# Mutating a minibinder against a glutaredoxin-like protein

## The starting design

The starting design was a 91-residue minibinder that rested mainly through its second and third helices on a glutaredoxin-like protein from Actinomycetes. All structures and binding effects described here were computed, and none has been checked by experiment.

Target sequence: MADSQASTSPQSSDRQAIEVYWRPGCPFCRRLMRALRGSGLTLREVNIWEDAEAAARVRSVADGNETVPTVFIGDRALVNPSSRQVFAAIGHQPPPRLWDRLRGR

Starting binder sequence: QKLVFRSSNGVTLVVDWVDGNIIIRVTGKSEVVIIIPKSASERARRRGVNVDEMVEDLAFEVMEDVENGKMSEAEVVEAMRVLREVIEEVQ

Folding the sequences together gives this model.
Amino acid sequence: MADSQASTSPQSSDRQAIEVYWRPGCPFCRRLMRALRGSGLTLREVNIWEDAEAAARVRSVADGNETVPTVFIGDRALVNPSSRQVFAAIGHQPPPRLWDRLRGR
Amino acid sequence: QKLVFRSSNGVTLVVDWVDGNIIIRVTGKSEVVIIIPKSASERARRRGVNVDEMVEDLAFEVMEDVENGKMSEAEVVEAMRVLREVIEEVQ
């Protein structure tokens, strides 16, 4: 029975679930995750150094490399995306850029 | 810690945290070094300014614009100088 398996299979919350594959010591990863969290998105953060299957998943979409950050939105993969590219992929408005604020002073 | 950004059109931005100083090197047709000294960054941090996030955010933003052809090497230098000025002016 599909309803008795009401674990969070594809529903609106699952469609908003964004998986960020990262590793320790990756400043690009930290920056991306900070930008996404700051916009109110719920992230599933996956450390590929602690999960061999996660590392293999990244390799399957990054030409055999363990390129991080790599973002999955369901089965869609964005390899080393900017936060702006992630926002576009999910239909979200990106936050104002720091440079826009600084140059307007 | 060290961040290295390299654009497809030959502009490189390196941000290096050395002994509390933040050393920003922009390389392309020329090379410009911008330093946010330890005294300024530490004072700004004491006032609640997240200096490291500001530097990182600006670096990512300007290098994305460089890659997309929206920003020149000289404009990256100007942006980093403006950031240094803002941090240095924190009471």
């Amino acid at each position: 029975m599909a309803d008795s398996q009401a674990s969070t299979s594809p529903q609106s919350s699952d469609r908003q679930a964004i998986e960020v594959y990262w590793r320790p010591g990756c400043p690009f990863c930290r920056r991306l995750m900070r930008a996404l969290r700051g916009s109110g998105l719920t992230l599933r953060e996956v450390n590929i150094w602690e999960d061999a299957e996660a590392a293999a998943r990244v390799r399957s979409v990054a030409d055999g490399n363990e390129t991080v950050p790599t973002v999955f939105i369901g089965d869609r993969a964005l390899v080393n995306p900017s936060s702006r590219q992630v926002f576009a992929a999910i239909g979200h408005q990106p936050p104002p850029r720091l440079w826009d604020r600084l140059r307007g002073r | 810690q060290k961040l290295v950004f390299r654009s497809s059109n030959g502009v490189t931005l390196v941000v290096d945290w050395v002994d509390g100083n933040i050393i920003i090197r922009v390389t392309g047709k020329s090379e410009v070094v911008i330093i946010i000294p330890k005294s300024a960054s530490e004072r700004a941090r004491r006032r609640g300014v997240n200096v490291d996030e500001m530097v990182e955010d600006l670096a990512f933003e300007v290098m994305e614009d460089v890659e997309n052809g929206k920003m020149s090497e000289a404009e990256v230098v100007e942006a980093m100088r403006v950031l240094r000025e803002v941090i240095e002016e924190v009471q």

The target presented an arginine-rich surface with hydrophobic patches. On the binder's second helix, E53, E56, D57, E64 and D65 formed salt bridges with target arginines, while E61 hydrogen-bonded to the backbone of target L98 and W99. Nonpolar binder residues, including M54, L58, V82 and V86, covered target L98, W99 and L102. At another patch, binder L3 lay against target P27, and binder F5 and F60 against target F28.

## F60D

The binder mutant F60D ranked about level with the starting design, which remained the current lead. On the second helix, F60 had packed against target F28 and R31. The aspartate left F28 and formed a salt bridge with R31, while binder D57 lost its own bridge to that arginine. The new ion pair may simply have replaced an existing one.

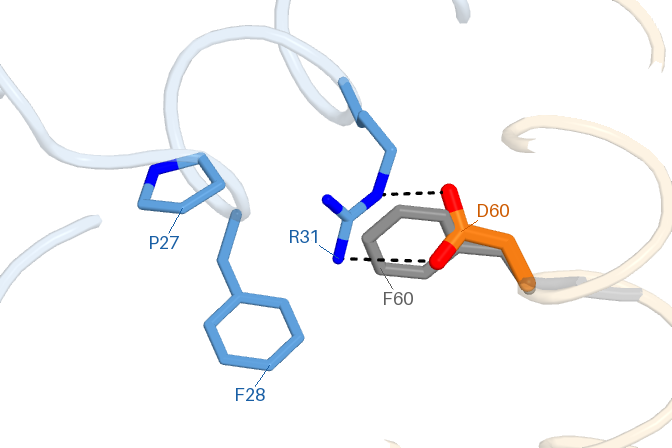
Binder F60D beside target P27, F28 and R31, with the old side chain in gray, the new one in orange and target residues in blue. Throughout, dashed lines are the polar contacts of just the one model drawn; the text counts only contacts that most of the models share.

## L3I

With L3I, on the binder's first strand, predicted affinity rose, and this mutant became the current lead. Both side chains packed against target P27, and binder E64 lost its salt bridge to target R84. The branched isoleucine may have suited the strand better, but the contacts did not explain the gain.

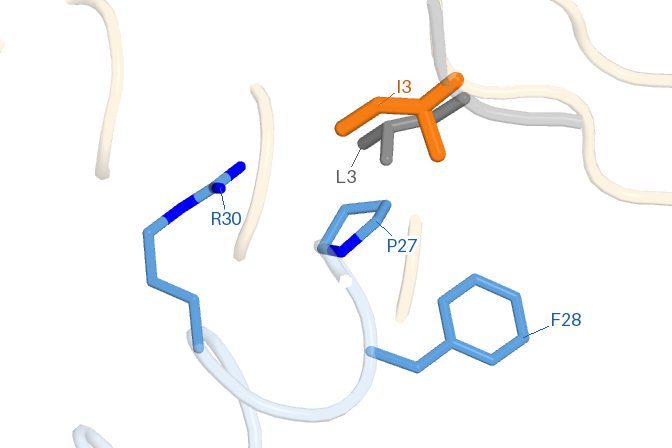
Binder L3I with target P27, F28 and R30.

## E64M

Introducing E64M on the second helix made the design rank far worse than the current lead. The glutamate had hydrogen-bonded to target S82, whereas methionine found no lasting partner. Although similar in length, methionine lacks a carboxylate, which probably mattered beside a serine hydroxyl and the positive charge of target R84.

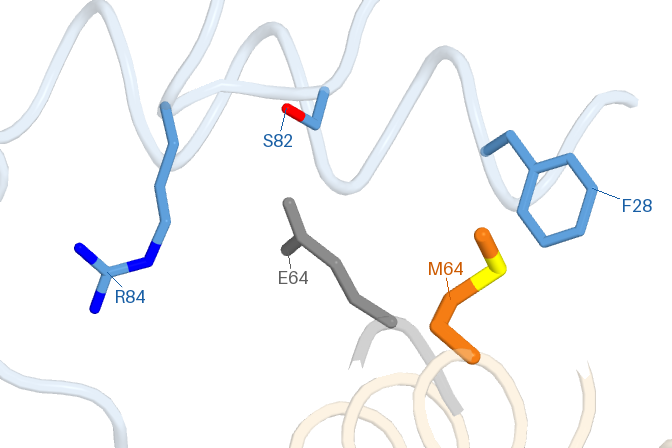
Binder E64M with target F28, S82 and R84.

## E31N and K70E

Together, E31N and K70E raised predicted affinity, and both were carried forward. Binder position 31, on the fourth strand, had no stable target contact before or after. In a binder loop, K70 had also lacked one, but E70 formed a salt bridge with target R84, as did binder D65. Reversing the charge near an arginine plausibly helped, although neither mutation was tested alone.

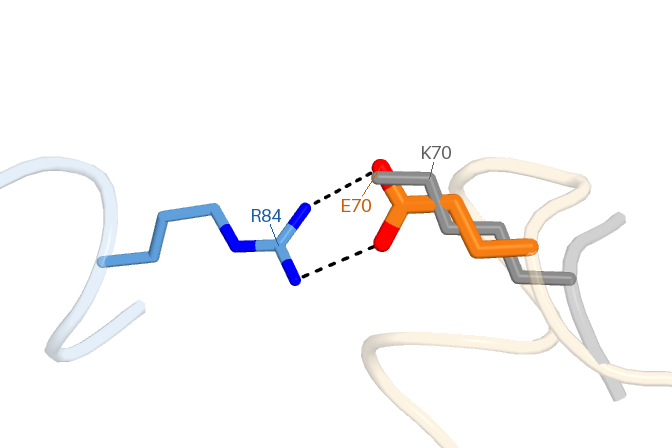
Binder K70E with target R84.

## D65Y and V82I

The mutant combining D65Y and V82I ranked worse and was set aside. Binder D65, on the second helix, had bridged target R84 and R97. Tyrosine hydrogen-bonded to R97 and packed against it and target W99, but could form no ion pair. On the third helix, I82 kept the valine's contact with W99 and reached target R105.

Binder E64 gained a bridge to R97, but E70 lost its bridge to R84 and V86 left target L102. Weaker charge pairing around R84 may have outweighed the added packing.

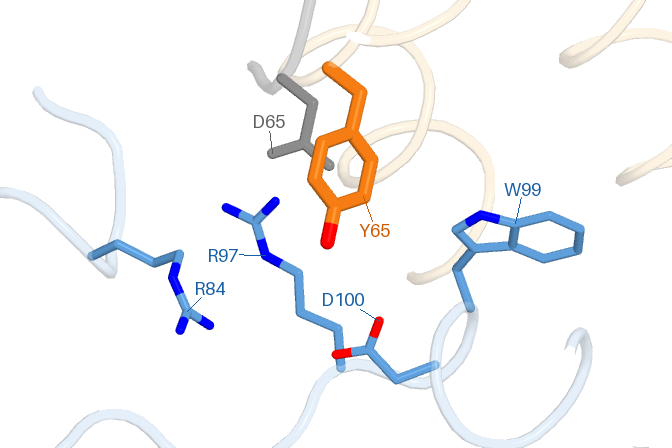
Binder D65Y with target R84, R97, W99 and D100.

## E64Q and N68Y

Predicted affinity fell steeply when E64Q was paired with N68Y, both on the second helix. In the current lead, E64 lay against target S82, and N68 only grazed target R84. The mutant could not be placed reliably on the target. Loss of the charge at 64 would fit the E64M result, but the bulky tyrosine could also have contributed.

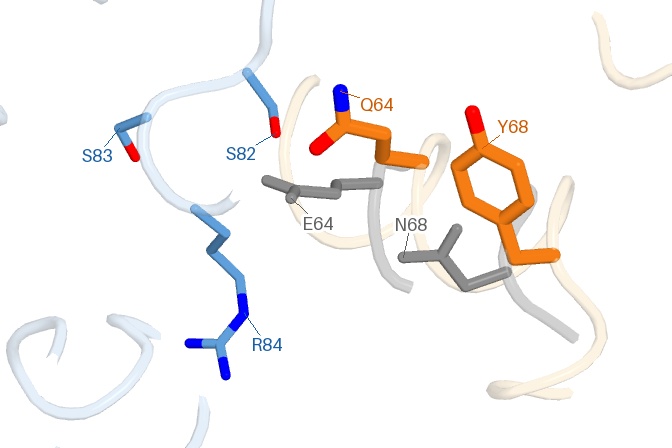
Binder E64Q and N68Y with target S82, S83 and R84.

## E56D and D57E

Exchanging neighboring acids on the second helix, through E56D and D57E, gave a design that ranked far worse. The shorter D56 kept a salt bridge to target R34 but lost the one to R30. The longer E57 abandoned the bridges to target R31 and R34 and lay against L98, while binder I3 left target P27. Net charge was unchanged, suggesting that the placement of the carboxylates mattered.

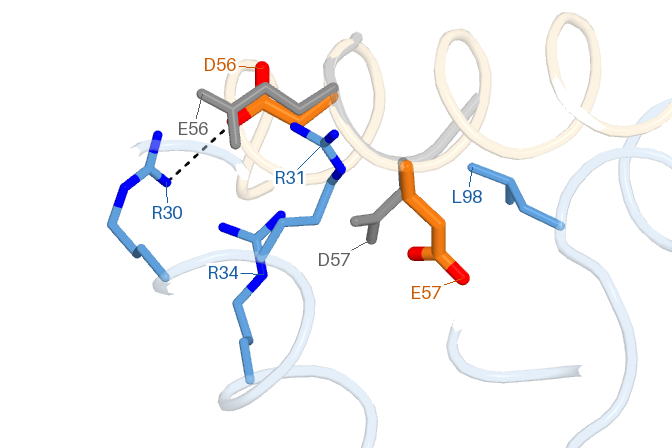
Binder D57E and E56D with target R30, R31, R34 and L98.

## E53Q and F60Y

A large drop in predicted affinity followed E53Q and F60Y, both on the second helix. Binder Q53 packed against target R34 as the glutamate had. Y60 stayed on target R31 but left F28, touching S83 and hydrogen-bonding to its backbone. Binder D57 lost its hold on R31, and E56 switched its salt bridge from R34 to R31. The added hydroxyl may have disturbed this network, though its effect could not be separated from that of E53Q.

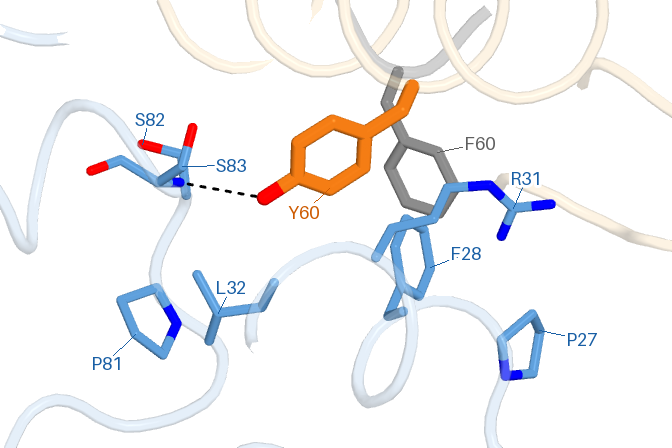
Binder F60Y with target P27, F28, R31, L32, P81, S82 and S83.

## E61R

The charge reversal E61R ranked far below the current lead. From the middle of the second helix, E61 had packed against target R97 and L98 and hydrogen-bonded to the backbone of L98 and W99. No dependable arrangement of the complex emerged with arginine. A carboxylate can accept hydrogen bonds from backbone NH groups near the start of a helix, and an arginine side chain cannot, which probably contributed to the loss.

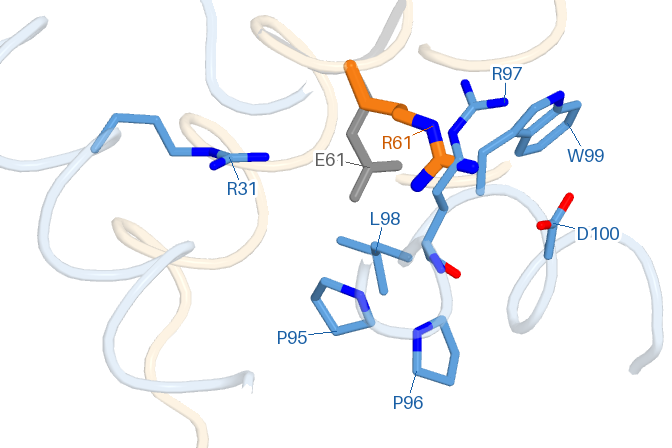
Binder E61R, laid onto the earlier design's pose, with target R31, P95, P96, R97, L98, W99 and D100.

## E53R and E61A

Combining E53R with E61A also lowered predicted affinity sharply. The binding pose was too uncertain to assign new contacts. Alanine could not supply E61's hydrogen bonds to the target backbone, and the other mutation put a positive charge where E53 had touched target R34. Either could have hurt, although the result agreed with a need for a hydrogen-bond acceptor at 61.

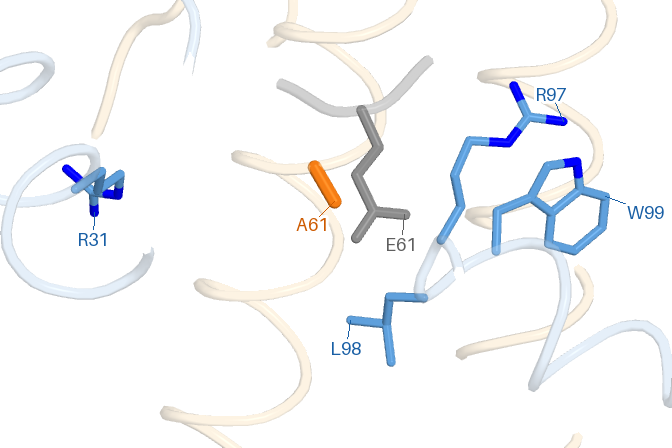
Binder E61A with target R31, R97, L98 and W99.

## D57F

On its own, D57F ranked far worse. Binder D57 had packed against target R31 and formed salt bridges with both R31 and R34, whereas the phenylalanine mutant had no trustworthy pose. A large, uncharged ring was probably a poor substitute for a compact acid between these arginines.

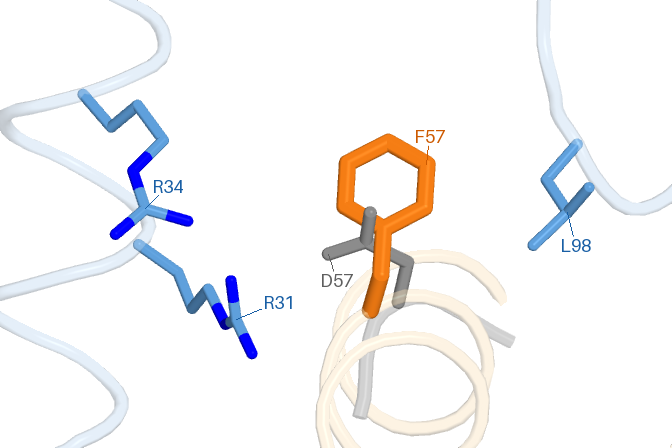
Binder D57F with target R31, R34 and L98.

## V86T

Predicted affinity hardly moved with V86T, so the current lead was retained. On the third helix, valine had packed against target L102 and R105. The similarly shaped threonine kept the L102 contact and hydrogen-bonded to R105, while binder L83 lost touch with L102. The polar gain and the packing loss may have cancelled.

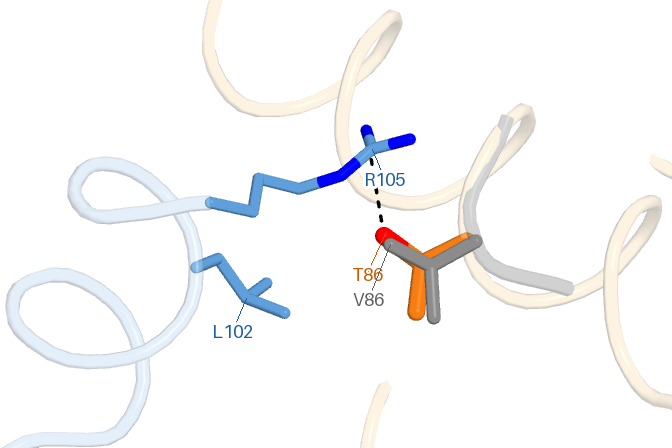
Binder V86T with target L102 and R105.

## K29E

The loop mutation K29E left the ranking essentially unchanged and was not kept. Neither side chain at binder position 29 made a persistent target contact. Extra negative charge apparently offered little without a partner within reach.

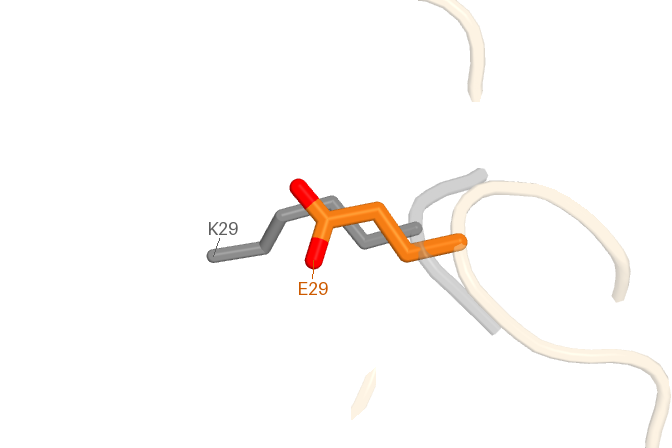
Binder K29E, with no target residue close enough to be drawn.

## E64W

With E64W, predicted affinity fell a long way. Tryptophan kept the glutamate's packing against target S82 and added target Q85, but binder D65 and E70 both lost their salt bridges to R84. Every mutant that replaced E64 had removed its charge and ranked far worse, suggesting that an acid suited this region better than extra surface area did.

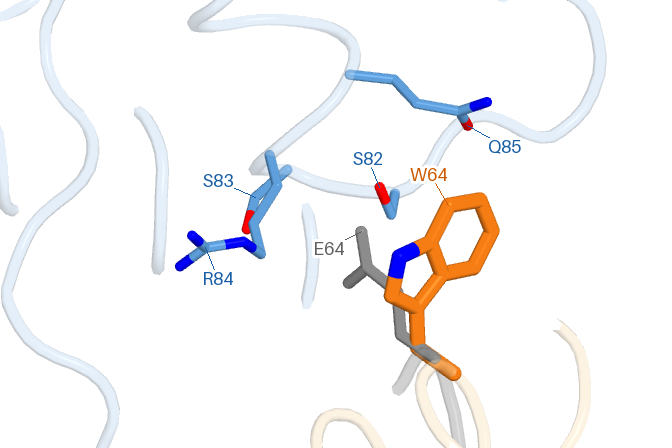
Binder E64W with target S82, S83, R84 and Q85.

## D57E

Tested alone, D57E ranked far worse than the current lead. The glutamate kept a salt bridge to target R31, but lost the aspartate's packing on R31 and its bridge to R34, and leaned against target L98. An extra methylene was therefore enough to cause a large predicted loss without E56D. Together with D57F, this suggested that the site needed a short acid.

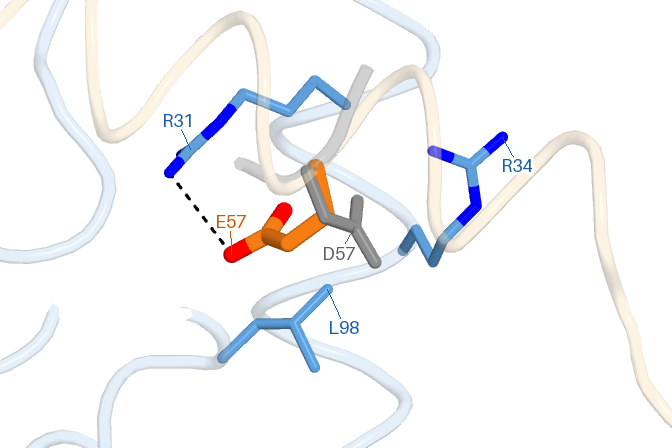
Binder D57E with target R31, R34 and L98.

## E53Y and E78R

The pair E53Y and E78R ranked better and became the current lead. Binder Y53 packed against target R34, as E53 had. On the third helix, E78 had made no stable contact, but R78 lay against target W99. Binder D57 lost its packing on target R31, and L58 its packing on L102. Both mutations brought an arginine and an aromatic ring together, which can favor cation–π interactions, but their separate contributions remained unknown.

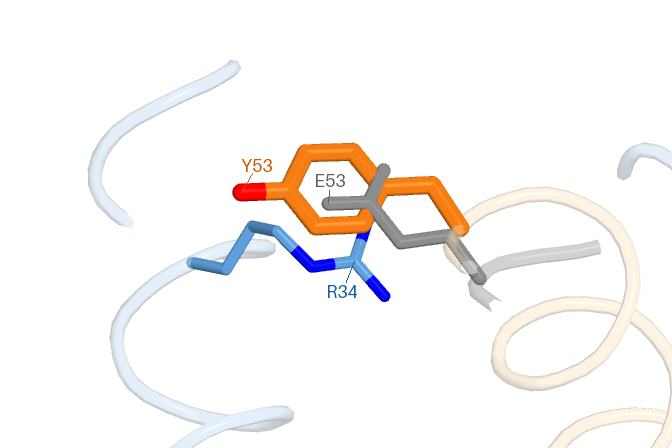
Binder E53Y with target R34.

## F60Y and E61V

Predicted affinity plunged for the mutant carrying F60Y and E61V, and its position on the target was unresolved. In the current lead, F60 covered target F28 and R31, while E61 engaged the backbone of target L98 and W99. Valine, like arginine and alanine, could not accept those hydrogen bonds. However, F60Y had also appeared in another much lower-ranked mutant, so neither change could be singled out.

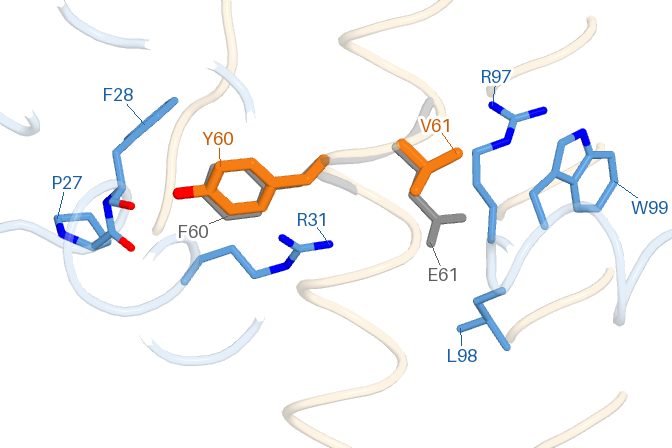
Binder F60Y and E61V, laid onto the earlier design's pose, with target P27, F28, R31, R97, L98 and W99.

## L13M

The mutation L13M, on the binder's second strand, raised predicted affinity and was kept. Neither leucine nor methionine made steady contact with the target. Binder L58 regained its packing on target L102, while binder V82 lost its contact there. An adjustment within the binder's fold was possible, but these contacts gave no clear explanation.

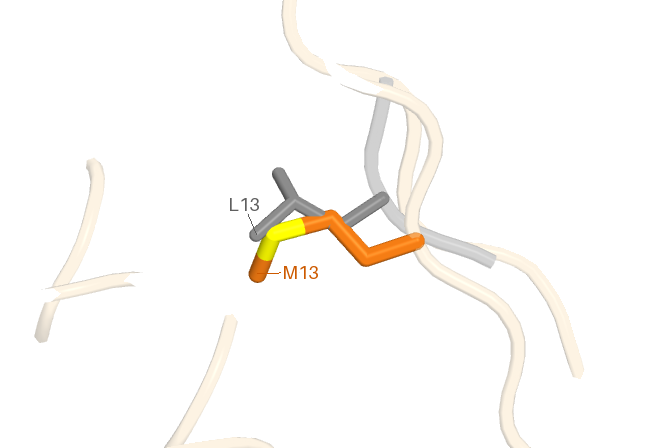
Binder L13M, with no target residue near enough to be drawn.

## The final design

The best design carried L3I, L13M, E31N, E53Y, K70E and E78R. It ranked far better than the start, with a confidently modeled interface, although binder R78 was not among its steady target contacts.

Final binder sequence: QKIVFRSSNGVTMVVDWVDGNIIIRVTGKSNVVIIIPKSASERARRRGVNVDYMVEDLAFEVMEDVENGEMSEAEVVRAMRVLREVIEEVQ

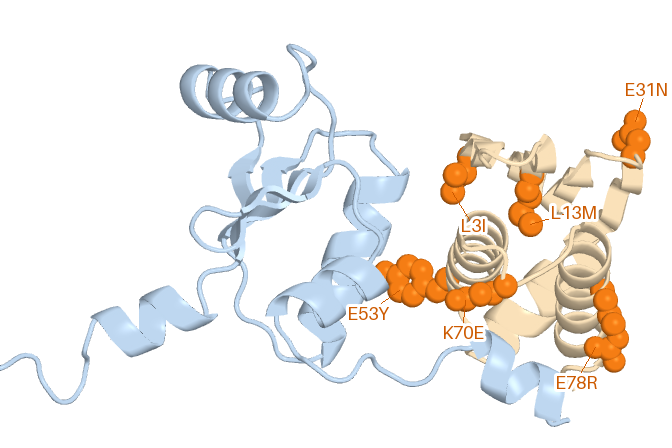
The final complex, with the target in pale blue, the binder in pale orange and side chains that differ from the start as orange spheres.

## What this target wants from a binder

The predictions favored precisely placed acids on the binder's second helix: a short aspartate at 57 for target R31 and R34, a glutamate at 61 for the backbone of target L98 and W99, and a glutamate at 64 beside target S82 and R84. Binder D65 and E70 also paired with R84, and Y53 lay against R34, although support for these choices came from paired mutations.

Nonpolar side chains carried the rest of the modeled interface. Binder I3, F5 and F60 met the patch formed by target P27 and F28, while M54, L58, M71, A79, V82, L83 and V86 covered target L98, W99 and L102. Binder E85 and E89 flanked this surface by pairing with target R105. Position 60 tolerated aspartate and position 86 tolerated threonine, neither with a predicted gain.

The predictions argued against lengthening the side chain at binder position 57, removing the carboxylate at 57, 61 or 64, or trading the salt bridges around target R84 for bulk. They also called for caution with tyrosine at 60. Added negative charge looked promising only where a target arginine was within reach.